# Redesigning a minibinder for RimM, mutant by mutant

The target is ribosome maturation factor RimM from *Prosthecochloris aestuarii*.

Target sequence: MNKLLYLAGRILKPKGLKGELKVLPETDFPESFLQRKLLLVGATEQSAVERRVAGATLQNGFVLLRFYGIDSREDAESIVGERIYITEDDLIPLPPDTAYIHDLVGLRVLDEDCREIGVIRDVLKLPAHEVYEIAAGDKIVLVPAIEEFVVETDLEKGEMTIRRFDEFL

Starting binder sequence: MSRRRRRDDDDDLYVVDLFRPADEEDLEGLLVFIRAVQNGISISEDEFRALIAGFPEAEQRARLREFRRRFGARRR

Modelled complex:
């Protein structure tokens, strides 16, 4: 039941001589690493195993992470390039006006007359704006994720209403 | 709620603000970028770096990796 795994980070390289690891977080909540006692680590989701966290700190947008049993640079090198996953049970609850990207992909896209015009295929994250990548028939259409164009997002119904869609065709 | 899992998606734990107003200056540049990508126009890595320069260094690195995967050298 808790088989859905989400990529939370990537192990980039050893830091120092005592088993510390420089980790690239893949989340808007890198501080969540500071409170976790267990993480799933592996080259793939299928090979991921539980590892006990001995320590974690934030450093310049990276996580400096240490696991029990990884006590030297040589130990650390053995898991360089591996990925860090969390389960669905580890997801942080969000405020009502935000959504995880993984919950937005697959939403049906409607116009203001409730006609289905496409499906969210992906979300592109850019500095000032996110962009919805929408599969609309044979076309892929990009729409900025802002209230000028996005009227409503209803995660319970699985729907997103977009106005002025024709301007992006 | 239907399960809509994307493949190996590296940005699953990133969030979107559902009620974001436009910043007019940023919007114009964003629309130019969108039109270029939709028309299959190659965007250089340097141009993309300029677009993401406002993110923290770790996020810039993640976004650049995603760009290379989706739009990068295979279109040269």
């Amino acid at each position: 039941m808790n088989k859905l795994l989400y990529l939370a980070g990537r192990i980039l390289k050893p830091k120092g001589l005592k088993g510390e690891l420089k980790v690239l977080p893949e989340t808007d909540f890198p501080e969540s690493f500071l409170q976790r006692k267990l993480l799933l680590v592996g080259a793939t989701e299928q090979s991921a195993v539980e590892r006990r966290v001995a320590g974690a700190t934030l450093q310049n947008g990276f996580v400096l992470l240490r696991f029990y049993g990884i006590d030297s640079r040589e130990d650390a090198e053995s898991i360089v390039g591996e990925r860090i996953y969390i389960t669905e049970d580890d997801l942080i609850p969000l405020p009502p006006d935000t959504a995880y990207i993984h919950d937005l992909v697959g939403l049906r896209v409607l116009d203001e007359d409730c006609r289905e015009i496409g499906v969210i295929r992906d979300v592109l994250k850019l500095p000032a704006h996110e962009v919805y990548e929408i599969a609309a028939g044979d076309k892929i259409v990009l729409v900025p994720a802002i209230e000028e164009f996005v009227v409503e997002t209803d995660l319970e119904k699985g729907e997103m209403t977009i106005r002025r869609f024709d301007e992006f065709l | 709620m239907s399960r809509r899992r994307r493949r190996d998606d590296d940005d699953d734990l990133y969030v979107v603000d559902l009620f974001r107003p436009a910043d007019e200056e940023d919007l114009e540049g964003l629309l130019v970028f969108i039109r270029a990508v939709q028309n299959g126009i190659s965007i250089s890595e340097d141009e993309f770096r300029a677009l993401i320069a406002g993110f923290p260094e770790a996020e810039q690195r993640a976004r650049l990796r995603e760009f290379r995967r989706r739009f990068g050298a295979r279109r040269r």

Every structure and every effect on binding described here is inferred by computation, and none has been measured.

## 1. Positions 4 and 11

The first mutant puts glutamine in place of the binder's Arg4 and phenylalanine in place of its Asp11, and the predicted effect is negative. In the parent sequence, Arg4 has no steady partner, while Asp11 rests on target Ile101 near the like-charged target Asp122. Removing that repulsion might seem helpful, but the mutant has no reliable bound pose, so its contacts cannot explain the loss.

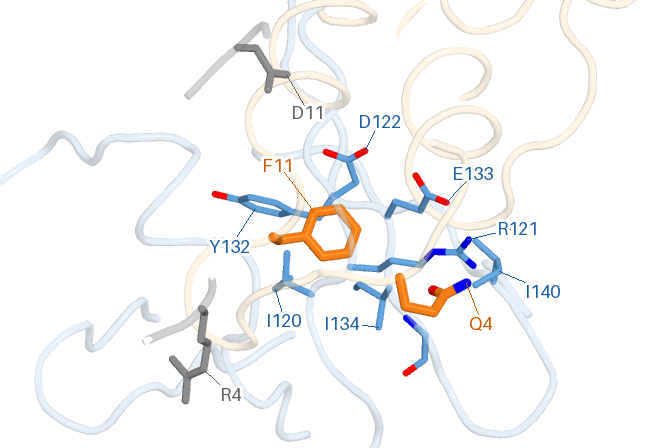
Binder Gln4 and Phe11 overlaid on the parent pose near target Arg121, Asp122 and Glu133, with old side chains gray, new ones orange and target residues blue. The close-ups each come from a single predicted structure, whose polar contacts are dashed; some don't hold up in repeat predictions, and the text doesn't count them.

## 2. Positions 17 and 65

With serine in place of Asp17 and glutamate in place of Arg65, the predicted effect is neutral, and the parent sequence stays. Either side chain at loop position 17 only grazes the target. In the binder's third helix, Arg65 forms a salt bridge with target Glu26 but sits near target Arg10. Glu65 reverses the arrangement, probably exchanging one mix of attraction and repulsion for another.

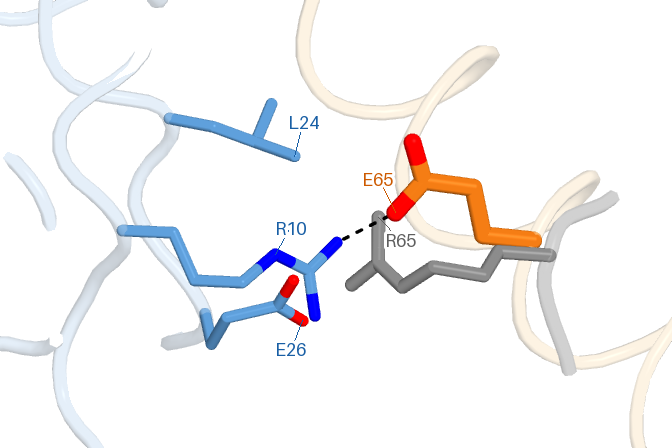
Glutamate in place of binder Arg65, with target Arg10, Leu24 and Glu26.

## 3. Positions 15 and 20

Arginine in place of Val15, together with tyrosine in place of Arg20, has a negative predicted effect. Binder Val15 nestles among target Phe29, Leu94, Ala99 and Tyr100, while binder Arg20 hydrogen-bonds to the target backbone at Ala128 and Glu147. The mutant cannot be placed with confidence. A long, charged arginine plausibly suits valine's largely hydrophobic site poorly, though either substitution could be responsible.

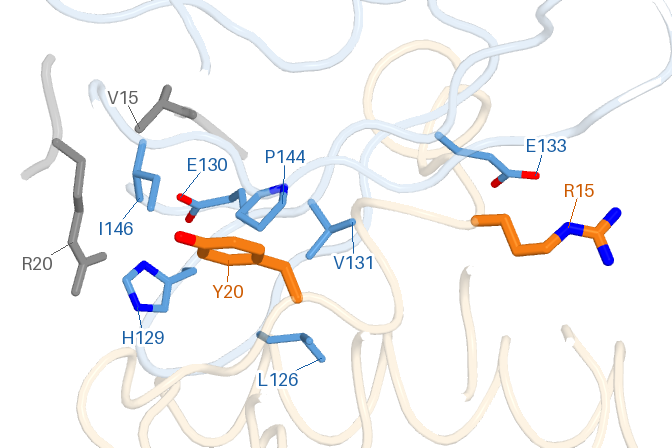
Binder Arg15 and Tyr20 overlaid on the parent pose, with target His129, Glu130 and Ile146.

## 4. Positions 31 and 33

Threonine in place of Leu31 and tyrosine in place of Phe33 give a negative predicted effect. In the binder's first helix, Leu31 lies against target Pro144 and Phe168, and Phe33 against target Leu126. Both substitutions bring hydroxyl groups to nonpolar contacts, which may be why no dependable pose emerges.

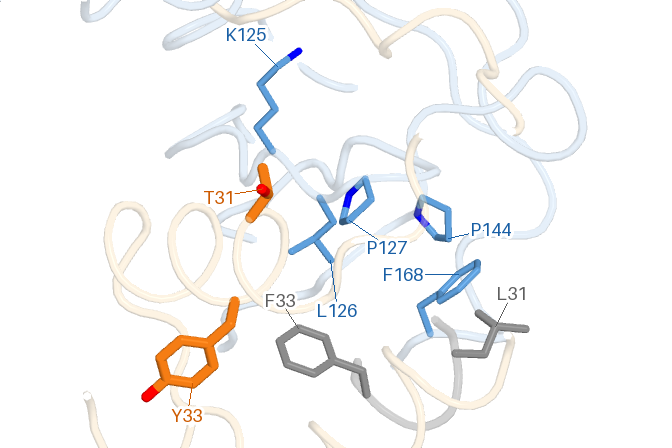
Binder Thr31 and Tyr33 overlaid on the parent pose, with target Leu126, Pro144 and Phe168.

## 5. Positions 4 and 21

For proline in place of Arg4 and lysine in place of Pro21, the predicted effect is negative. Binder Arg4 makes no lasting contact, and Pro21 only brushes target Ile146 and Glu147. Those contacts do not explain why the mutant's placement becomes uncertain, although adding one proline and removing another could alter the shapes the loop adopts.

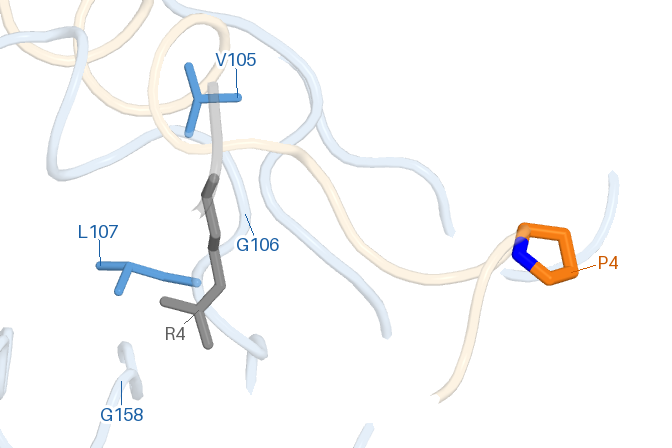
Proline in place of binder Arg4, overlaid on the parent pose near target Val105, Gly106 and Leu107.

## 6. Positions 14 and 65

This mutant carries asparagine in place of Tyr14 and tyrosine in place of Arg65, and its predicted effect is negative. Binder Tyr14 touches target Glu26, Thr27, Asp28, Ile101 and Lys125, a spread that the smaller asparagine is unlikely to cover. The salt bridge from binder Arg65 to target Glu26 is also given up. Without a trustworthy pose, the cause remains open.

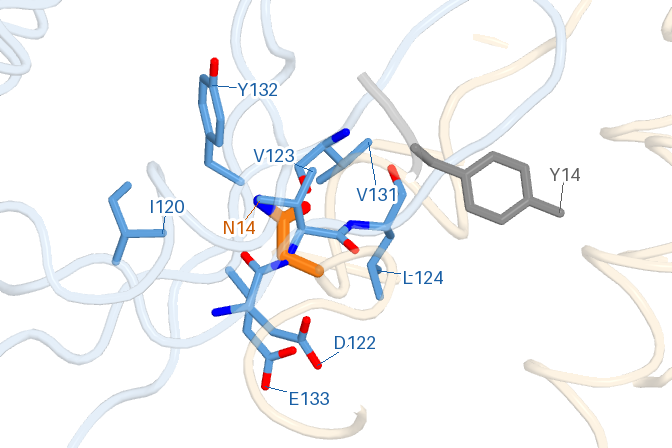
Asparagine in place of binder Tyr14, overlaid on the parent pose with target Asp122, Leu124 and Tyr132.

## 7. Positions 6 and 34

Tyrosine in place of Arg6 and phenylalanine in place of Ile34 produce a negative predicted effect. Binder Arg6 has no regular partner, but Ile34 fits against target Val131, Leu142 and Pro144. The mutant finds no convincing pose, perhaps because an aromatic ring is too bulky for that patch.

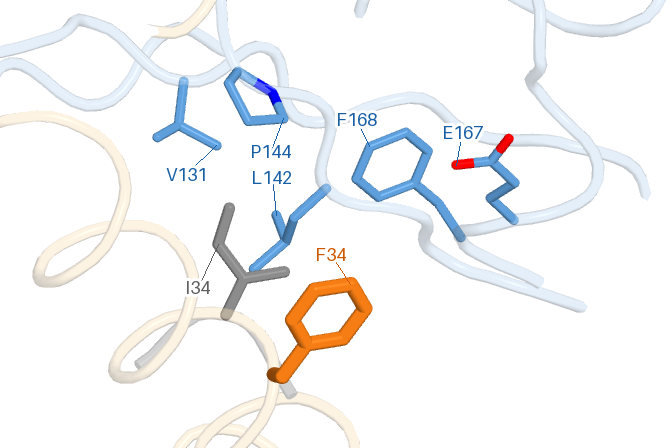
Phenylalanine in place of binder Ile34, overlaid on the parent pose with target Val131, Leu142 and Pro144.

## 8. Positions 5 and 63

With glutamine in place of Arg5 and methionine in place of Arg63, the predicted effect is positive. Binder position 5 has no steady contact before or after. Arg63 hydrogen-bonds to the backbone of target Lys125, but also brings two positive charges together. Met63 instead lies against target Leu126, so relief of repulsion and a hydrophobic contact are the likely gains, though neither substitution is tested alone. Both enter the parent sequence.

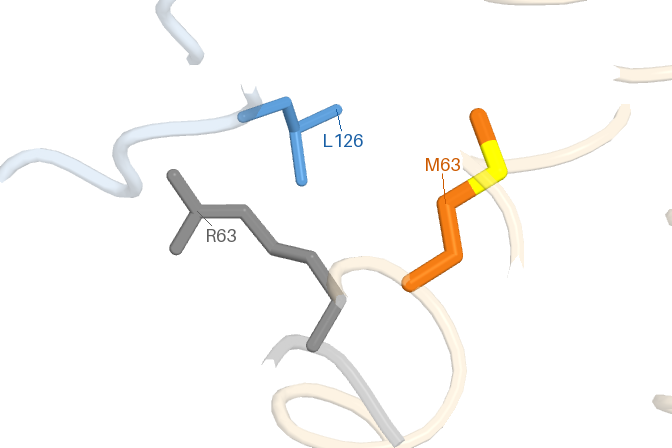
Methionine in place of binder Arg63 beside target Leu126, with the old binder overlaid on the new pose.

## 9. Positions 20 and 27

Asparagine in place of Arg20 and histidine in place of Leu27 have a neutral predicted effect. Binder position 20 loses a salt bridge to target Glu130 but keeps its backbone hydrogen bond with target Glu147. Binder position 27 trades contact with target Phe149 for contact with Ile146 and a hydrogen bond to Glu148. Gains and losses appear to cancel, and neither substitution is kept.

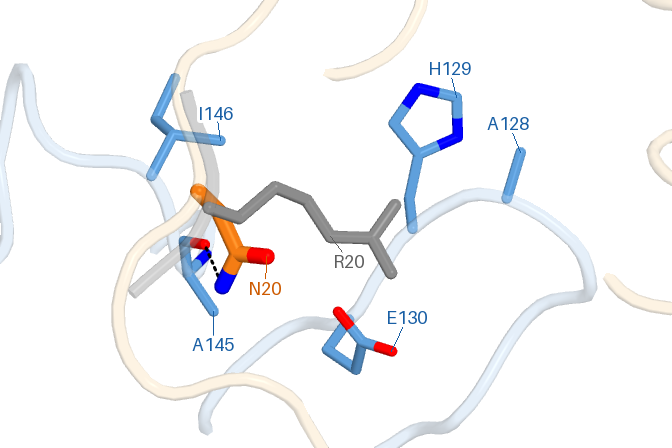
Asparagine in place of binder Arg20, with target Glu130, Ala145 and Ile146.

## 10. Positions 7 and 37

Next come glutamine in place of Arg7 and proline in place of Val37, with a strongly negative predicted effect. In the parent sequence, Arg7 pairs with target Asp122 and Val37 touches target Leu142. The mutant has no credible pose. Proline lacks the backbone hydrogen that a helix relies on, so it may distort the first helix, adding to the loss of the salt bridge.

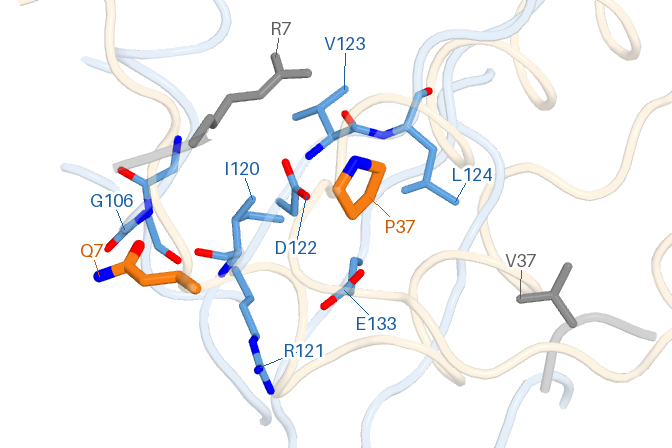
Binder Gln7 and Pro37 overlaid on the parent pose, with target Asp122, Leu124 and Glu133.

## 11. Positions 17 and 59

Glycine in place of Asp17, paired with alanine in place of Glu59, has a negative predicted effect. Binder Asp17 hardly meets the target, whereas Glu59 contacts target Pro127 and hydrogen-bonds to the backbone of target Ala128. Alanine may give up that hold and glycine may loosen the loop, but the mutant's pose is too uncertain to tell.

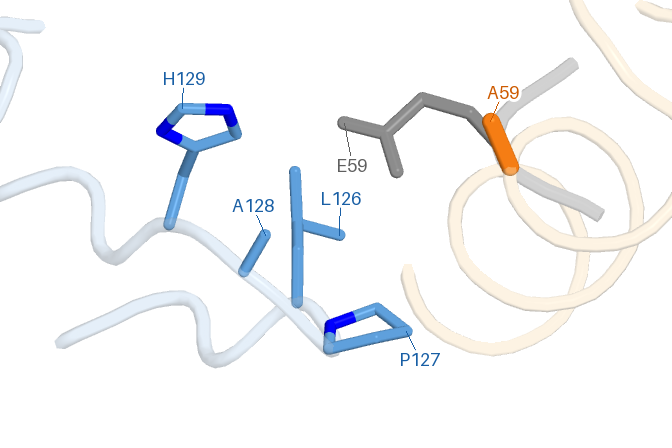
Alanine in place of binder Glu59, with target Pro127, Ala128 and His129.

## 12. Positions 18 and 23

For proline in place of Leu18 and threonine in place of Asp23, the predicted effect is positive, and both carry forward. Binder Leu18 lies along target Asp97 to Ala99, with a backbone hydrogen bond to Asp97. Pro18 moves to target Ala145, Ile146 and Val150, taking over the backbone bond to target Glu147 from binder Arg20. Its ring may hold the loop in a shape suited to this surface. Binder position 23 has no steady contact either way, though removing its charge could also matter.

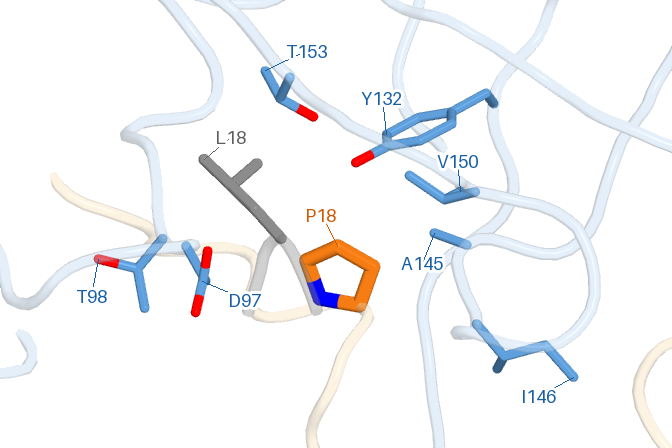
Proline in place of binder Leu18, with target Asp97, Ala145, Ile146 and Val150.

## 13. Positions 16 and 26

Phenylalanine in place of Val16 and serine in place of Asp26 give a strongly negative predicted effect. Binder Val16 tucks against target Leu104, Glu130 and Tyr132 while its backbone bonds to target Ala99. Binder Asp26 touches target Ala128. No reliable pose remains, possibly because the large ring pries the loop away, although the serine may contribute.

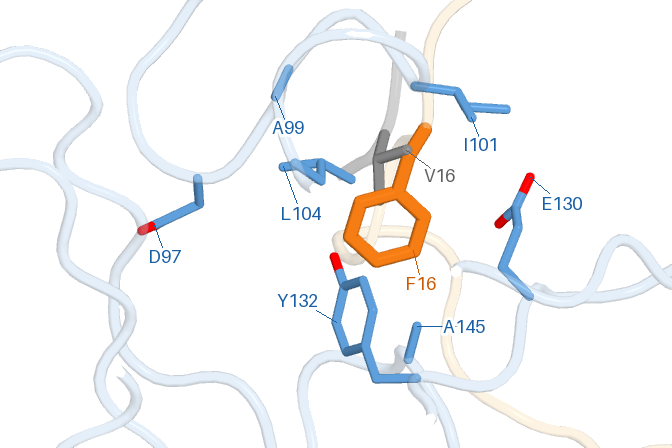
Phenylalanine in place of binder Val16, with target Ala99, Leu104, Glu130 and Tyr132.

## 14. Positions 7 and 17

With glutamine in place of Arg7 and leucine in place of Asp17, the predicted effect is negative. Neither residue at binder position 7 holds a steady contact here. Where Asp17 touches target Thr98, Leu17 also reaches target Asp97, Ala99 and Thr153. However, the pose shifts, and binder Asp9 and Asp12 lose contact with target Leu7 and Tyr6, respectively. The local gain seems to come at a greater cost elsewhere.

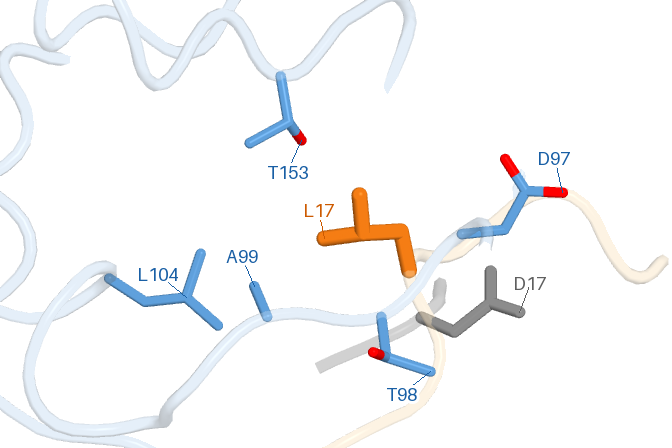
Leucine in place of binder Asp17, with target Asp97, Thr98, Ala99 and Thr153.

## 15. Positions 12 and 27

Serine in place of Asp12 and arginine in place of Leu27 have a positive predicted effect, and this mutant becomes the parent sequence. Binder position 12 moves from target Tyr6 and Leu7 to His102, while the neighboring binder Leu13 regains backbone hydrogen bonds with target Thr27 and Asp28. Binder position 27 leaves target Phe149 and forms a salt bridge with Glu148, despite the nearby target Arg164. The better-seated loop, the new charge pair or both could explain the gain.

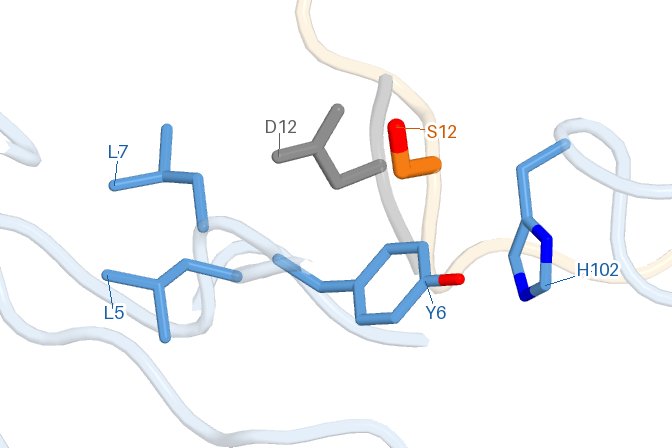
Serine in place of binder Asp12, with target Tyr6, Leu7 and His102.

## 16. Positions 3 and 38

For lysine in place of Arg3 and arginine in place of Gln38, the predicted effect is neutral, and neither is retained. Binder position 3 stays without a consistent partner. Gln38 touches target Leu142 and hydrogen-bonds to the backbone of target Phe168, whereas Arg38 only skims target Phe168 and Leu169. The glutamine's contacts therefore appear dispensable.

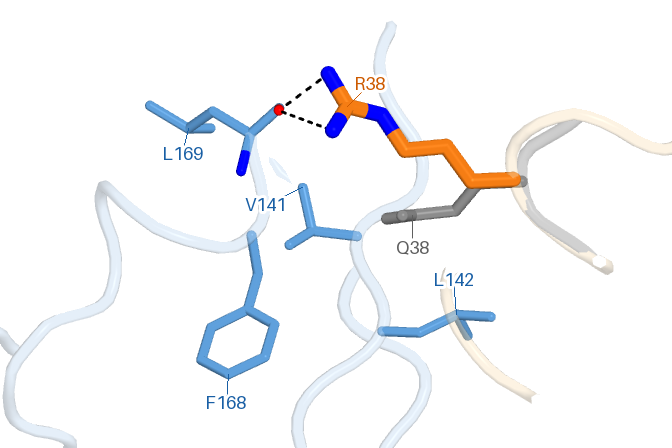
Arginine in place of binder Gln38, with target Leu142, Phe168 and Leu169.

## 17. Positions 3 and 6

Glutamate in place of Arg3 and glutamine in place of Arg6 are neutral in predicted effect, leaving the parent sequence unchanged. Binder position 3 again engages nothing steadily, and Gln6 drops the salt bridge that Arg6 makes with target Asp122. That pairing may be worth little, since the tail arginine supplying it varies between models.

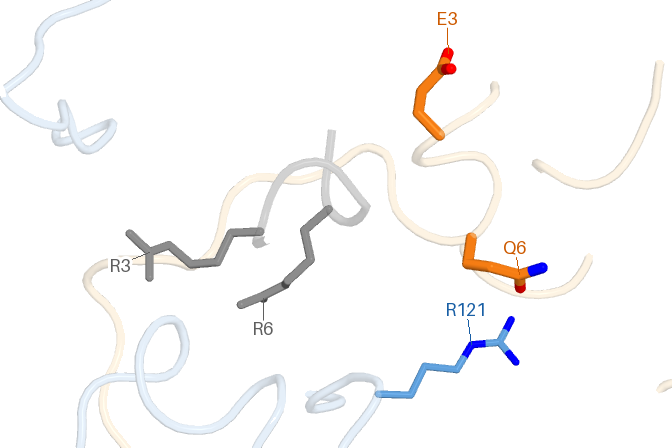
Binder Glu3 and Gln6 with target Arg121, with the old binder overlaid on the new pose.

## 18. Positions 34 and 37

With valine in place of Ile34 and leucine in place of Val37, the predicted effect is positive, and both are kept. Binder Val34 gives up target Val143 but retains Val131, Leu142, Pro144 and Phe168, while binder Leu37 stays on target Leu142. Elsewhere, binder Leu31 gains contact with target Phe149. Trimming one side chain and enlarging another a helical turn away may let the helix settle more snugly.

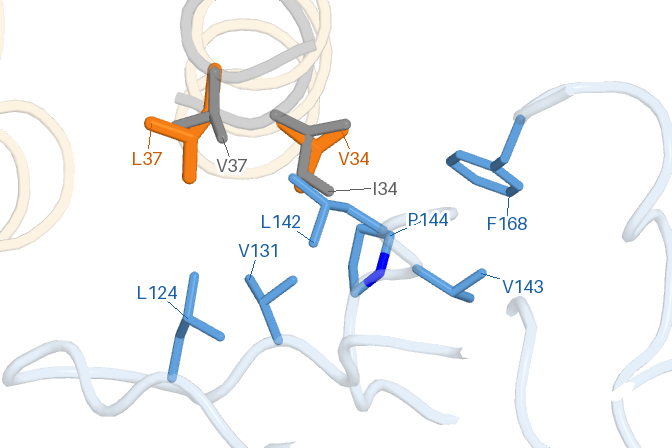
Binder Val34 and Leu37, with target Val131, Leu142, Pro144 and Phe168.

## What RimM wants from a binder

Mutant 18 is the best design overall, predicted to be far better than the start, with a confidently modelled interface. It combines the substitutions of mutants 8, 12, 15 and 18.

Final sequence: MSRRQRRDDDDSLYVVDPFRPATEEDREGLLVFVRALQNGISISEDEFRALIAGFPEAEQRAMLREFRRRFGARRR

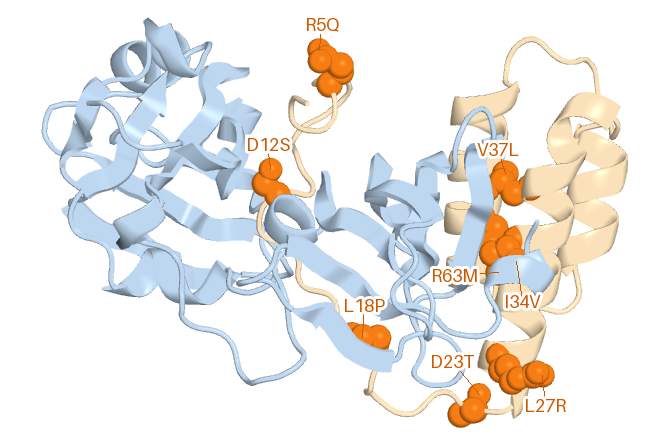
The final complex, with the target pale blue, the binder pale orange and side chains that differ from the start as orange spheres.

The predictions favor an extended binder loop that combines backbone hydrogen bonds with close-fitting side chains. Binder Leu13 and Tyr14 cover the region around target Thr27, the compact Val15 and Val16 fill largely hydrophobic sites, and Pro18 meets target Ile146 and Val150.

On the binder's first helix, they favor a nonpolar face of Leu30, Leu31, Phe33, Val34 and Leu37 against the target surface around Val131, Leu142, Pro144 and Phe168, with binder Arg27 pairing with target Glu148. On the third helix, they favor uncharged Met63 against target Leu126 and retain Glu59, which bonds to the backbone of target Ala128. Binder positions 3 and 38 look more tolerant.

Because substitutions come in pairs, individual warnings are inferences. The predictions argue against a small polar residue at binder position 14, a long charged one at 15, aromatic bulk at 16 or 34, hydroxyl groups at 31 and 33, proline at 37, and positive charge at 63 beside target Lys125.